# Fitting a helical minibinder to a bacterial thioesterase

Target, a bacterial thioesterase: MTKPTTLPDIADYPARVTVPLRYNDTDRQGHVNNAVFVTLLETGRVRLLYSGDKGLSPPGTQFVIANLNLDYVAELDWRYPTEVGSGIAKIGTSSIQFSQMIVQEGKVAGRAETVIVLMDDKTRKATPIPDETRALLRQFALPGMVE

Starting binder, 94 residues: DERERVLAQLKQMMERLEAFMEKISGDYEEVAEKARKLYESILYIYNEVENNPELSDEELEELLQKANDMMFDFFDELATEYPDVFMKFFFQRQ

Here is the predicted structure of the unmutated complex.
Amino acid sequence: MTKPTTLPDIADYPARVTVPLRYNDTDRQGHVNNAVFVTLLETGRVRLLYSGDKGLSPPGTQFVIANLNLDYVAELDWRYPTEVGSGIAKIGTSSIQFSQMIVQEGKVAGRAETVIVLMDDKTRKATPIPDETRALLRQFALPGMVE
Amino acid sequence: DERERVLAQLKQMMERLEAFMEKISGDYEEVAEKARKLYESILYIYNEVENNPELSDEELEELLQKANDMMFDFFDELATEYPDVFMKFFFQRQ
């Protein structure tokens, strides 16, 4: 199957979380601070990677961020909750590419591509993603995921 | 508009690579050369978008995806083959 030819809809994201905003998230002008977008995206990733009984990282490892490319599409309004969609776009040797979307009141507010690396806690080095973890990650695959 | 946002994202990638190359100046020459080549590849895509104002949203997304793929491959290789560089310059809390 070829990749979709249009931008993904929030419904295409296998992991979704609703995150409320706070008035304290606004700047002096009443606009939600752009730094909040990063926090929302982190919440979505953490819920996917570490939720549930056993999380996705093998014992003695953790996922660390290597790169974030963030598209600020529209401003957020603190009075309405956000929805953060998260999914896996690519799995490499030690790395995972997340694609994420922030939606509020039916409008895309942000999009992100994030590179996450599996790191061994003791060696402080990247470690290859084990087959069991790969299988779990595939359950959160976006349409057209590439390995 | 989509075109402007794609150009901004490509520029963000290039700025990140440029900052990285400056930080490792004089050290890790092999990694610096890889980063420079990646920078040039992203710049090529940037120029394709800038020089072709009639690109569809689909075509813009495909070009951006190509750039994201190259960035991913770079960071996957860096983490795997150059872990000291990765730890020094790119480790961040989840």

The site comprised target strands and adjoining loops, including the Gly92–Ser94 turn. The binder met it with helices 1, 3 and 4 and its tail. All structures and binding effects here were computed, not measured. Each round modified the parent, the best design so far.

## Helix 3 and the central strands

Round 1 paired the replacements D73E and F75M, which would probably compromise binding. Binder Asp73 had formed a salt bridge with target Lys90, which the longer glutamate only grazed. Met75 still lay against target Ala66 and Asn67. The lost bridge was a plausible cause, though neither replacement was tested alone.

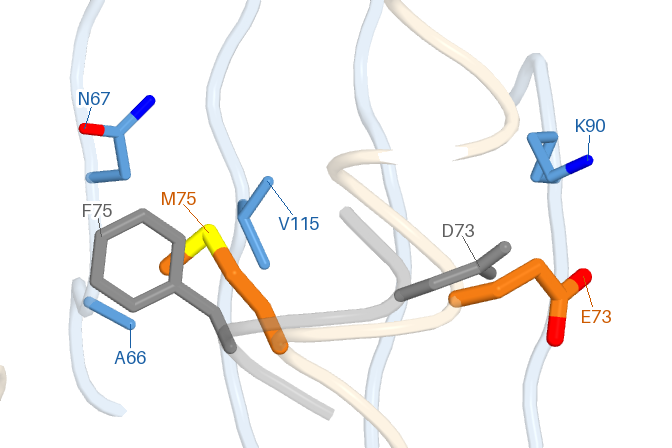
D73E and F75M near target Ala66, Asn67, Lys90 and Val115, with old side chains gray, new ones orange and target residues blue. Only one of the repeated predictions is pictured each time, with dashes for its possible hydrogen bonds; the text follows the consensus of the predictions, so the two can differ.

Introducing F72D and F90W in round 2 lowered predicted binding sharply. Binder Phe72 had nestled among target Lys90, Gly92, Ser95, Ile96, Gln97 and Val115, while binder Phe90, in helix 4, was peripheral. The variant could not be docked reliably. Burying a charge at 72 may have been costly, but the tryptophan could also have contributed.

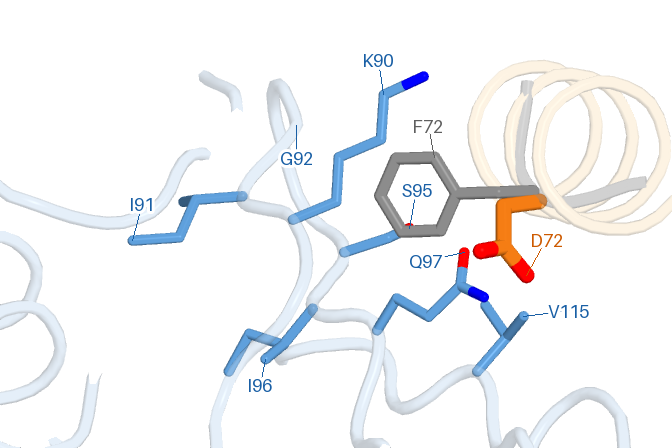
F72D, overlaid on the parent's pose, among target Lys90, Ser95, Gln97 and Val115.

In round 3, modelled engagement by the F72H variant waned. Histidine hydrogen-bonded to target Ser95 and Gln97 but stopped packing against Gly92, Ser95 and Ile96. Polar bonds apparently could not repay the loss of broad nonpolar contact.

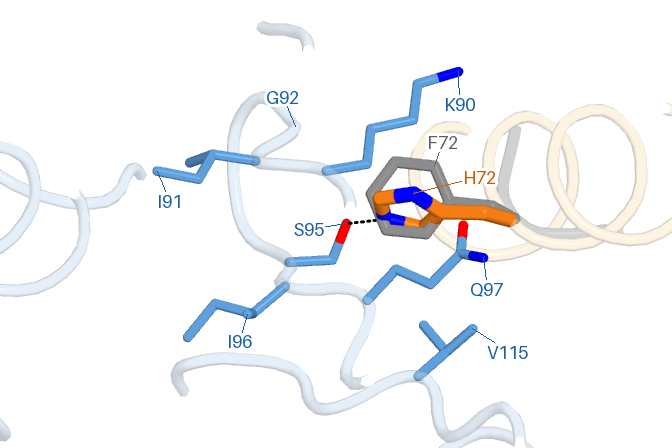
F72H beside target Gly92, Ser95, Ile96 and Gln97.

## The edges of the interface

For D76S with F91M, in round 4, predicted binding was about steady. Binder Asp76 had hydrogen-bonded to the backbone of target Thr93, Ser94 and Ser95; serine kept only a bond to Ser95. In the tail, Met91 retained target Val64 but lost Met119. The contacts did not explain why these losses cost so little. The parent stayed.

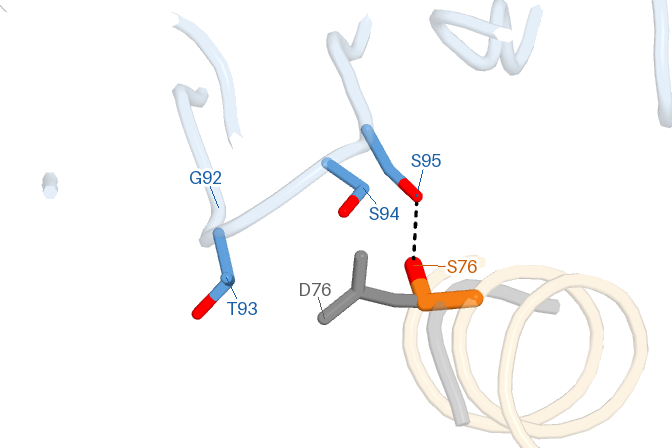
D76S at target Gly92, Thr93, Ser94 and Ser95.

In the modelled complex of round 5, the R16L variant bound about as favorably as the parent, which was retained. Arg16, in binder helix 1, had hydrogen-bonded to target Asn67 and the Leu68 backbone. Leucine merely brushed Asn67, suggesting those bonds added little overall.

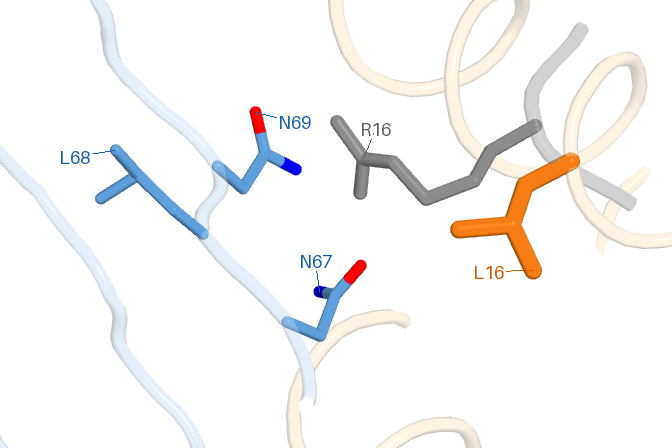
R16L near target Asn67, Leu68 and Asn69.

For round 6's P83D variant, expected binding was on par with the parent's. Pro83, in binder helix 4, had rested against target Lys125, and aspartate added a salt bridge there. Water may have competed for both charges, cancelling the benefit. The replacement was not kept.

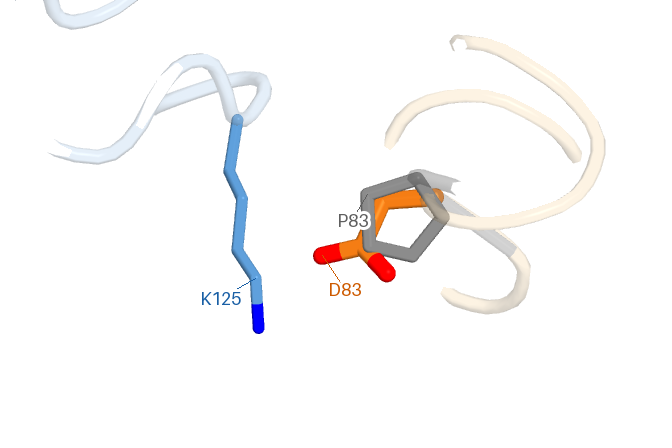
P83D beside target Lys125.

## Helix 3 around the target's turn

Round 7 combined D76H and F90R, which would probably weaken binding severely. His76 still bonded to target Ser95 but lacked aspartate's backbone bonds, while binder Arg90 reached target Val64. Serine had also lacked those bonds without evident harm, so histidine's bulk or arginine's charge beside a nonpolar residue seemed likelier causes.

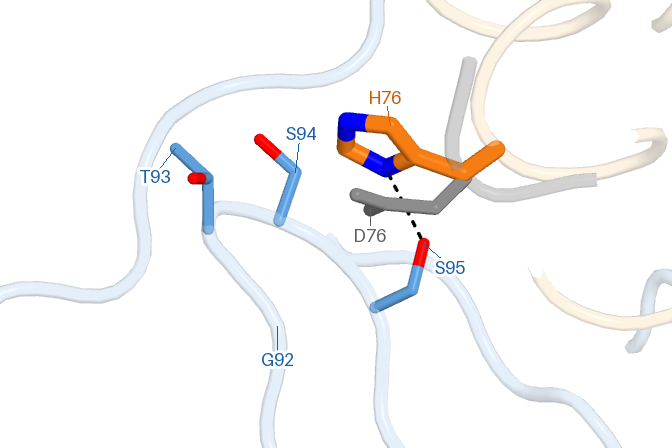
D76H at target Thr93, Ser94 and Ser95.

Introducing D69S in round 8 raised predicted binding. Binder Asp69 had scarcely reached target Lys90, whereas serine hydrogen-bonded to it. A small neutral partner perhaps suited a lysine already paired with binder Asp73. Binder Gln9 also gained a hydrogen bond to target Asp71. This variant became the parent.

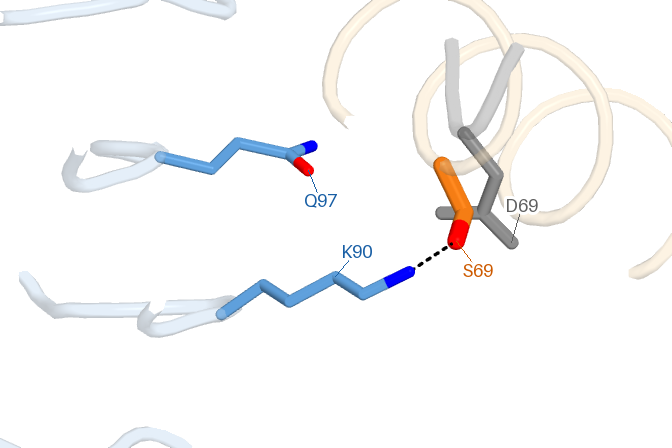
D69S near target Lys90 and Gln97.

In round 9, computed engagement by the A79R variant fell steeply. Binder Ala79 had sat against target Val117. Arginine reached further, to Ser95 and Ala126, but the binder shifted and its Asp57 and Glu58 left target Leu7. The space probably suited only a small side chain.

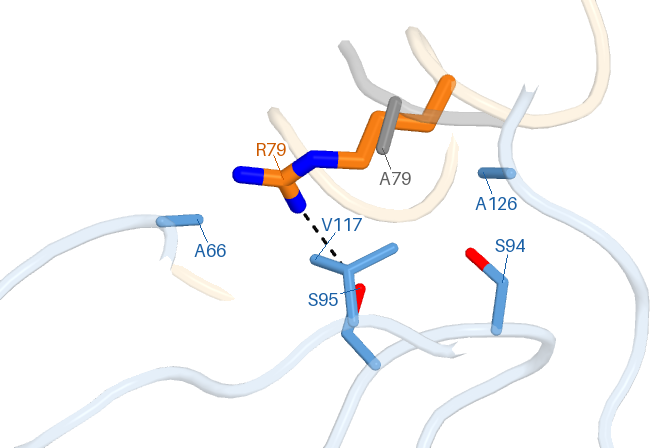
A79R among target Ala66, Ser95, Val117 and Ala126.

For Q65K with F72Y, in round 10, predicted binding was lower. Binder Gln65 had skimmed target Thr5, and lysine found no lasting partner. Tyr72 hydrogen-bonded to target Gly92 and Ser95 but gave up packing on Ile91 and Gly92. This echoed the histidine result, although the lysine's share was unknown.

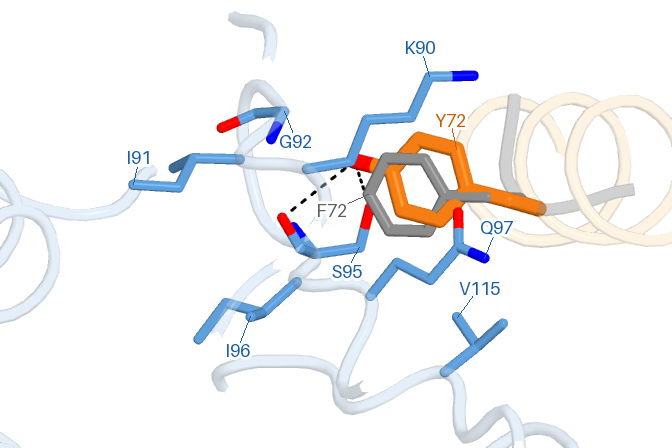
F72Y among target Ile91, Gly92, Ser95 and Val115.

## Helix 4, the tail and helix 1

In round 11's modelled complex, the variant with F86Y and F91M bound less favorably than the parent. Binder Phe86 had covered target Ala66 and Val117; tyrosine kept only Val117. Binder Phe91 had contacted target Val64 and Arg124, but methionine just grazed Met119. Either loss might have mattered.

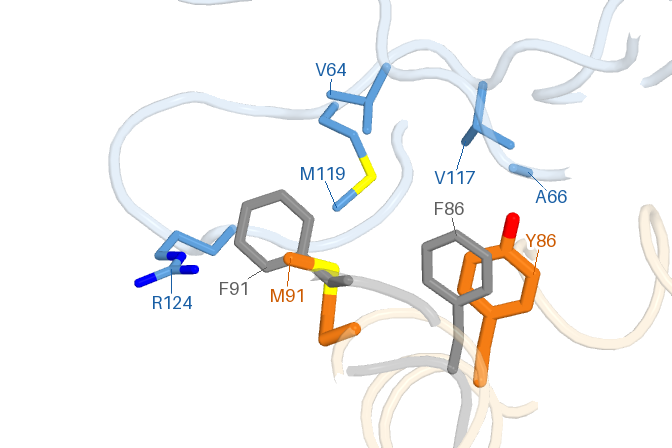
F86Y and F91M near target Val64, Ala66, Val117, Met119 and Arg124.

For the R5Y variant of round 12, expected binding was far weaker than the parent's. Arg5, in binder helix 1, had formed a salt bridge with target Asp71 and touched Val73. Tyrosine lay against Asp71 and Arg111 without a charge to offer, and binder Gln9 lost its bond to Asp71. This ion pair, unlike the one at 83, seemed to anchor its helix.

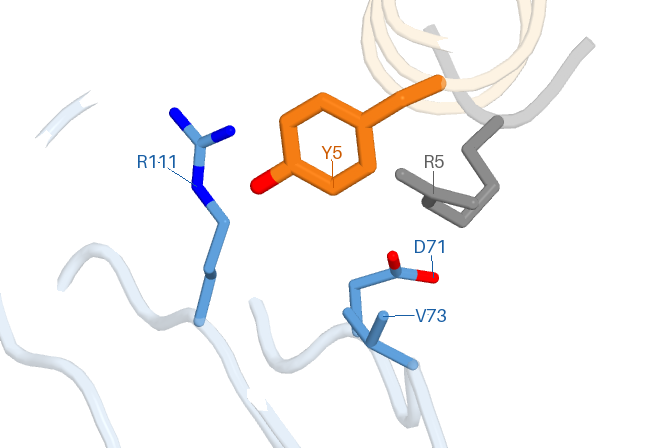
R5Y near target Asp71, Val73 and Arg111.

## The long face of helices 3 and 4

Round 13 brought E61A and F72M, which would probably impair binding. Binder Glu61 had packed against target Thr5, Leu7 and Pro8 and paired with Arg111; alanine hardly reached Leu7. Met72 kept phenylalanine's neighbors except target Gly92. Both the lost bridge and the missing ring were plausible causes.

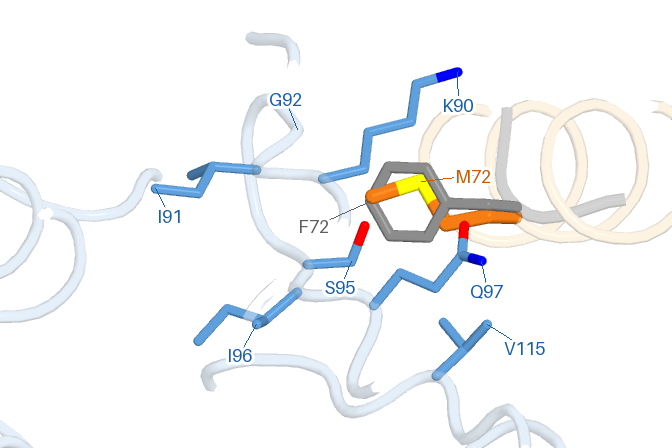
F72M among target Lys90, Gly92, Ile96 and Val115.

Introducing F86Y alone in round 14 lowered predicted binding. Tyrosine again held target Val117 but lost Ala66, suggesting that a hydroxyl fitted this nonpolar patch poorly. This replacement could therefore have accounted for round 11's decline.

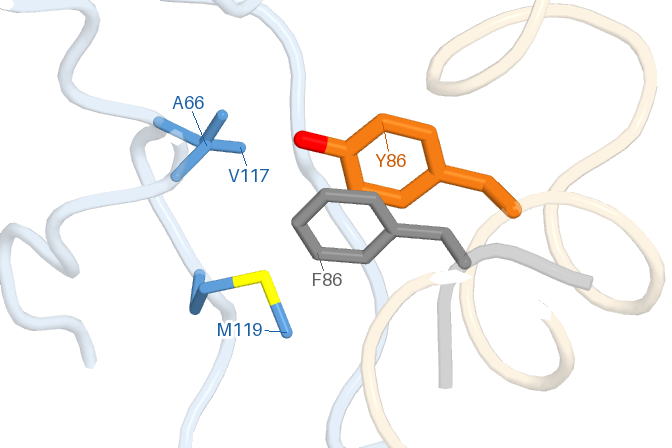
F86Y near target Ala66, Val117 and Met119.

In round 15, modelled engagement by the variant with N68F and F91M intensified, and both were kept. Binder Asn68 had touched target Glu113; phenylalanine also lay against target Asn69, which gained a hydrogen bond from binder Gln12. Met91 kept target Val64 and exchanged Arg124 for Met119. The ring's wider coverage may have helped, but neither replacement was isolated.

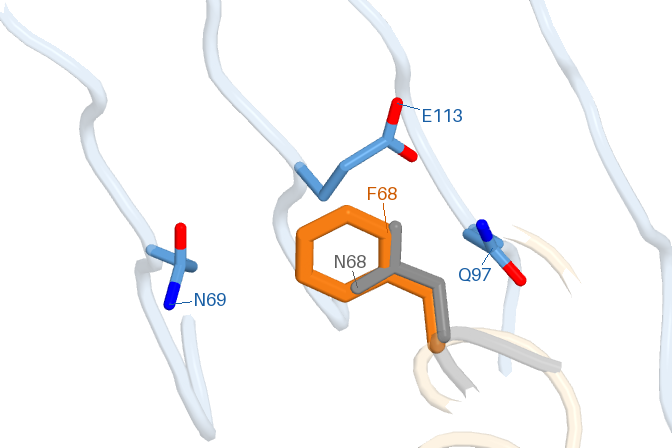
N68F near target Asn69, Gln97 and Glu113.

## What the target asked of a binder

The best design carried N68F, D69S and F91M. It had a confidently modelled interface and far better predicted binding than the start.

Final binder: DERERVLAQLKQMMERLEAFMEKISGDYEEVAEKARKLYESILYIYNEVENNPELSDEELEELLQKAFSMMFDFFDELATEYPDVFMKFFMQRQ

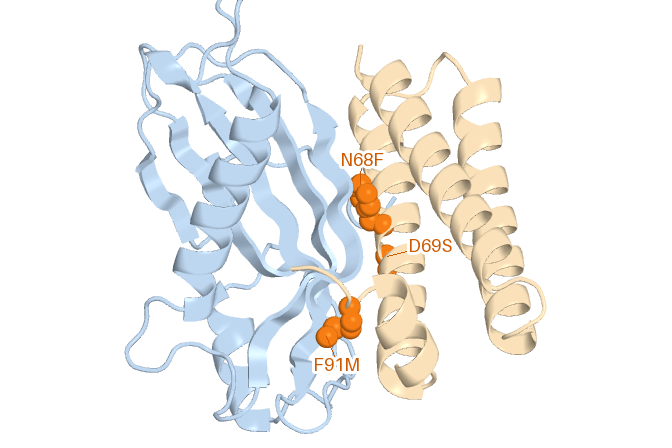
The final complex, with the target pale blue, the binder pale orange and side chains differing from the start as orange spheres.

The predictions favored phenylalanine at binder positions 72 and 86, over target Val115 and Val117 respectively, and small residues at 79 and 69, where serine bonded to target Lys90. They favored arginine at binder position 5, opposite target Asp71. With less certainty, because these changed only in pairs, they supported binder Glu61 opposite target Arg111, Asp73 opposite target Lys90, a compact polar residue at 76, and Phe68 together with Met91.

Binder positions 16 and 83 appeared tolerant. The changes to avoid were polar groups at 72 or 86, bulk at 79 and loss of the charge at 5. New hydrogen bonds that came at the expense of close packing were not rewarded.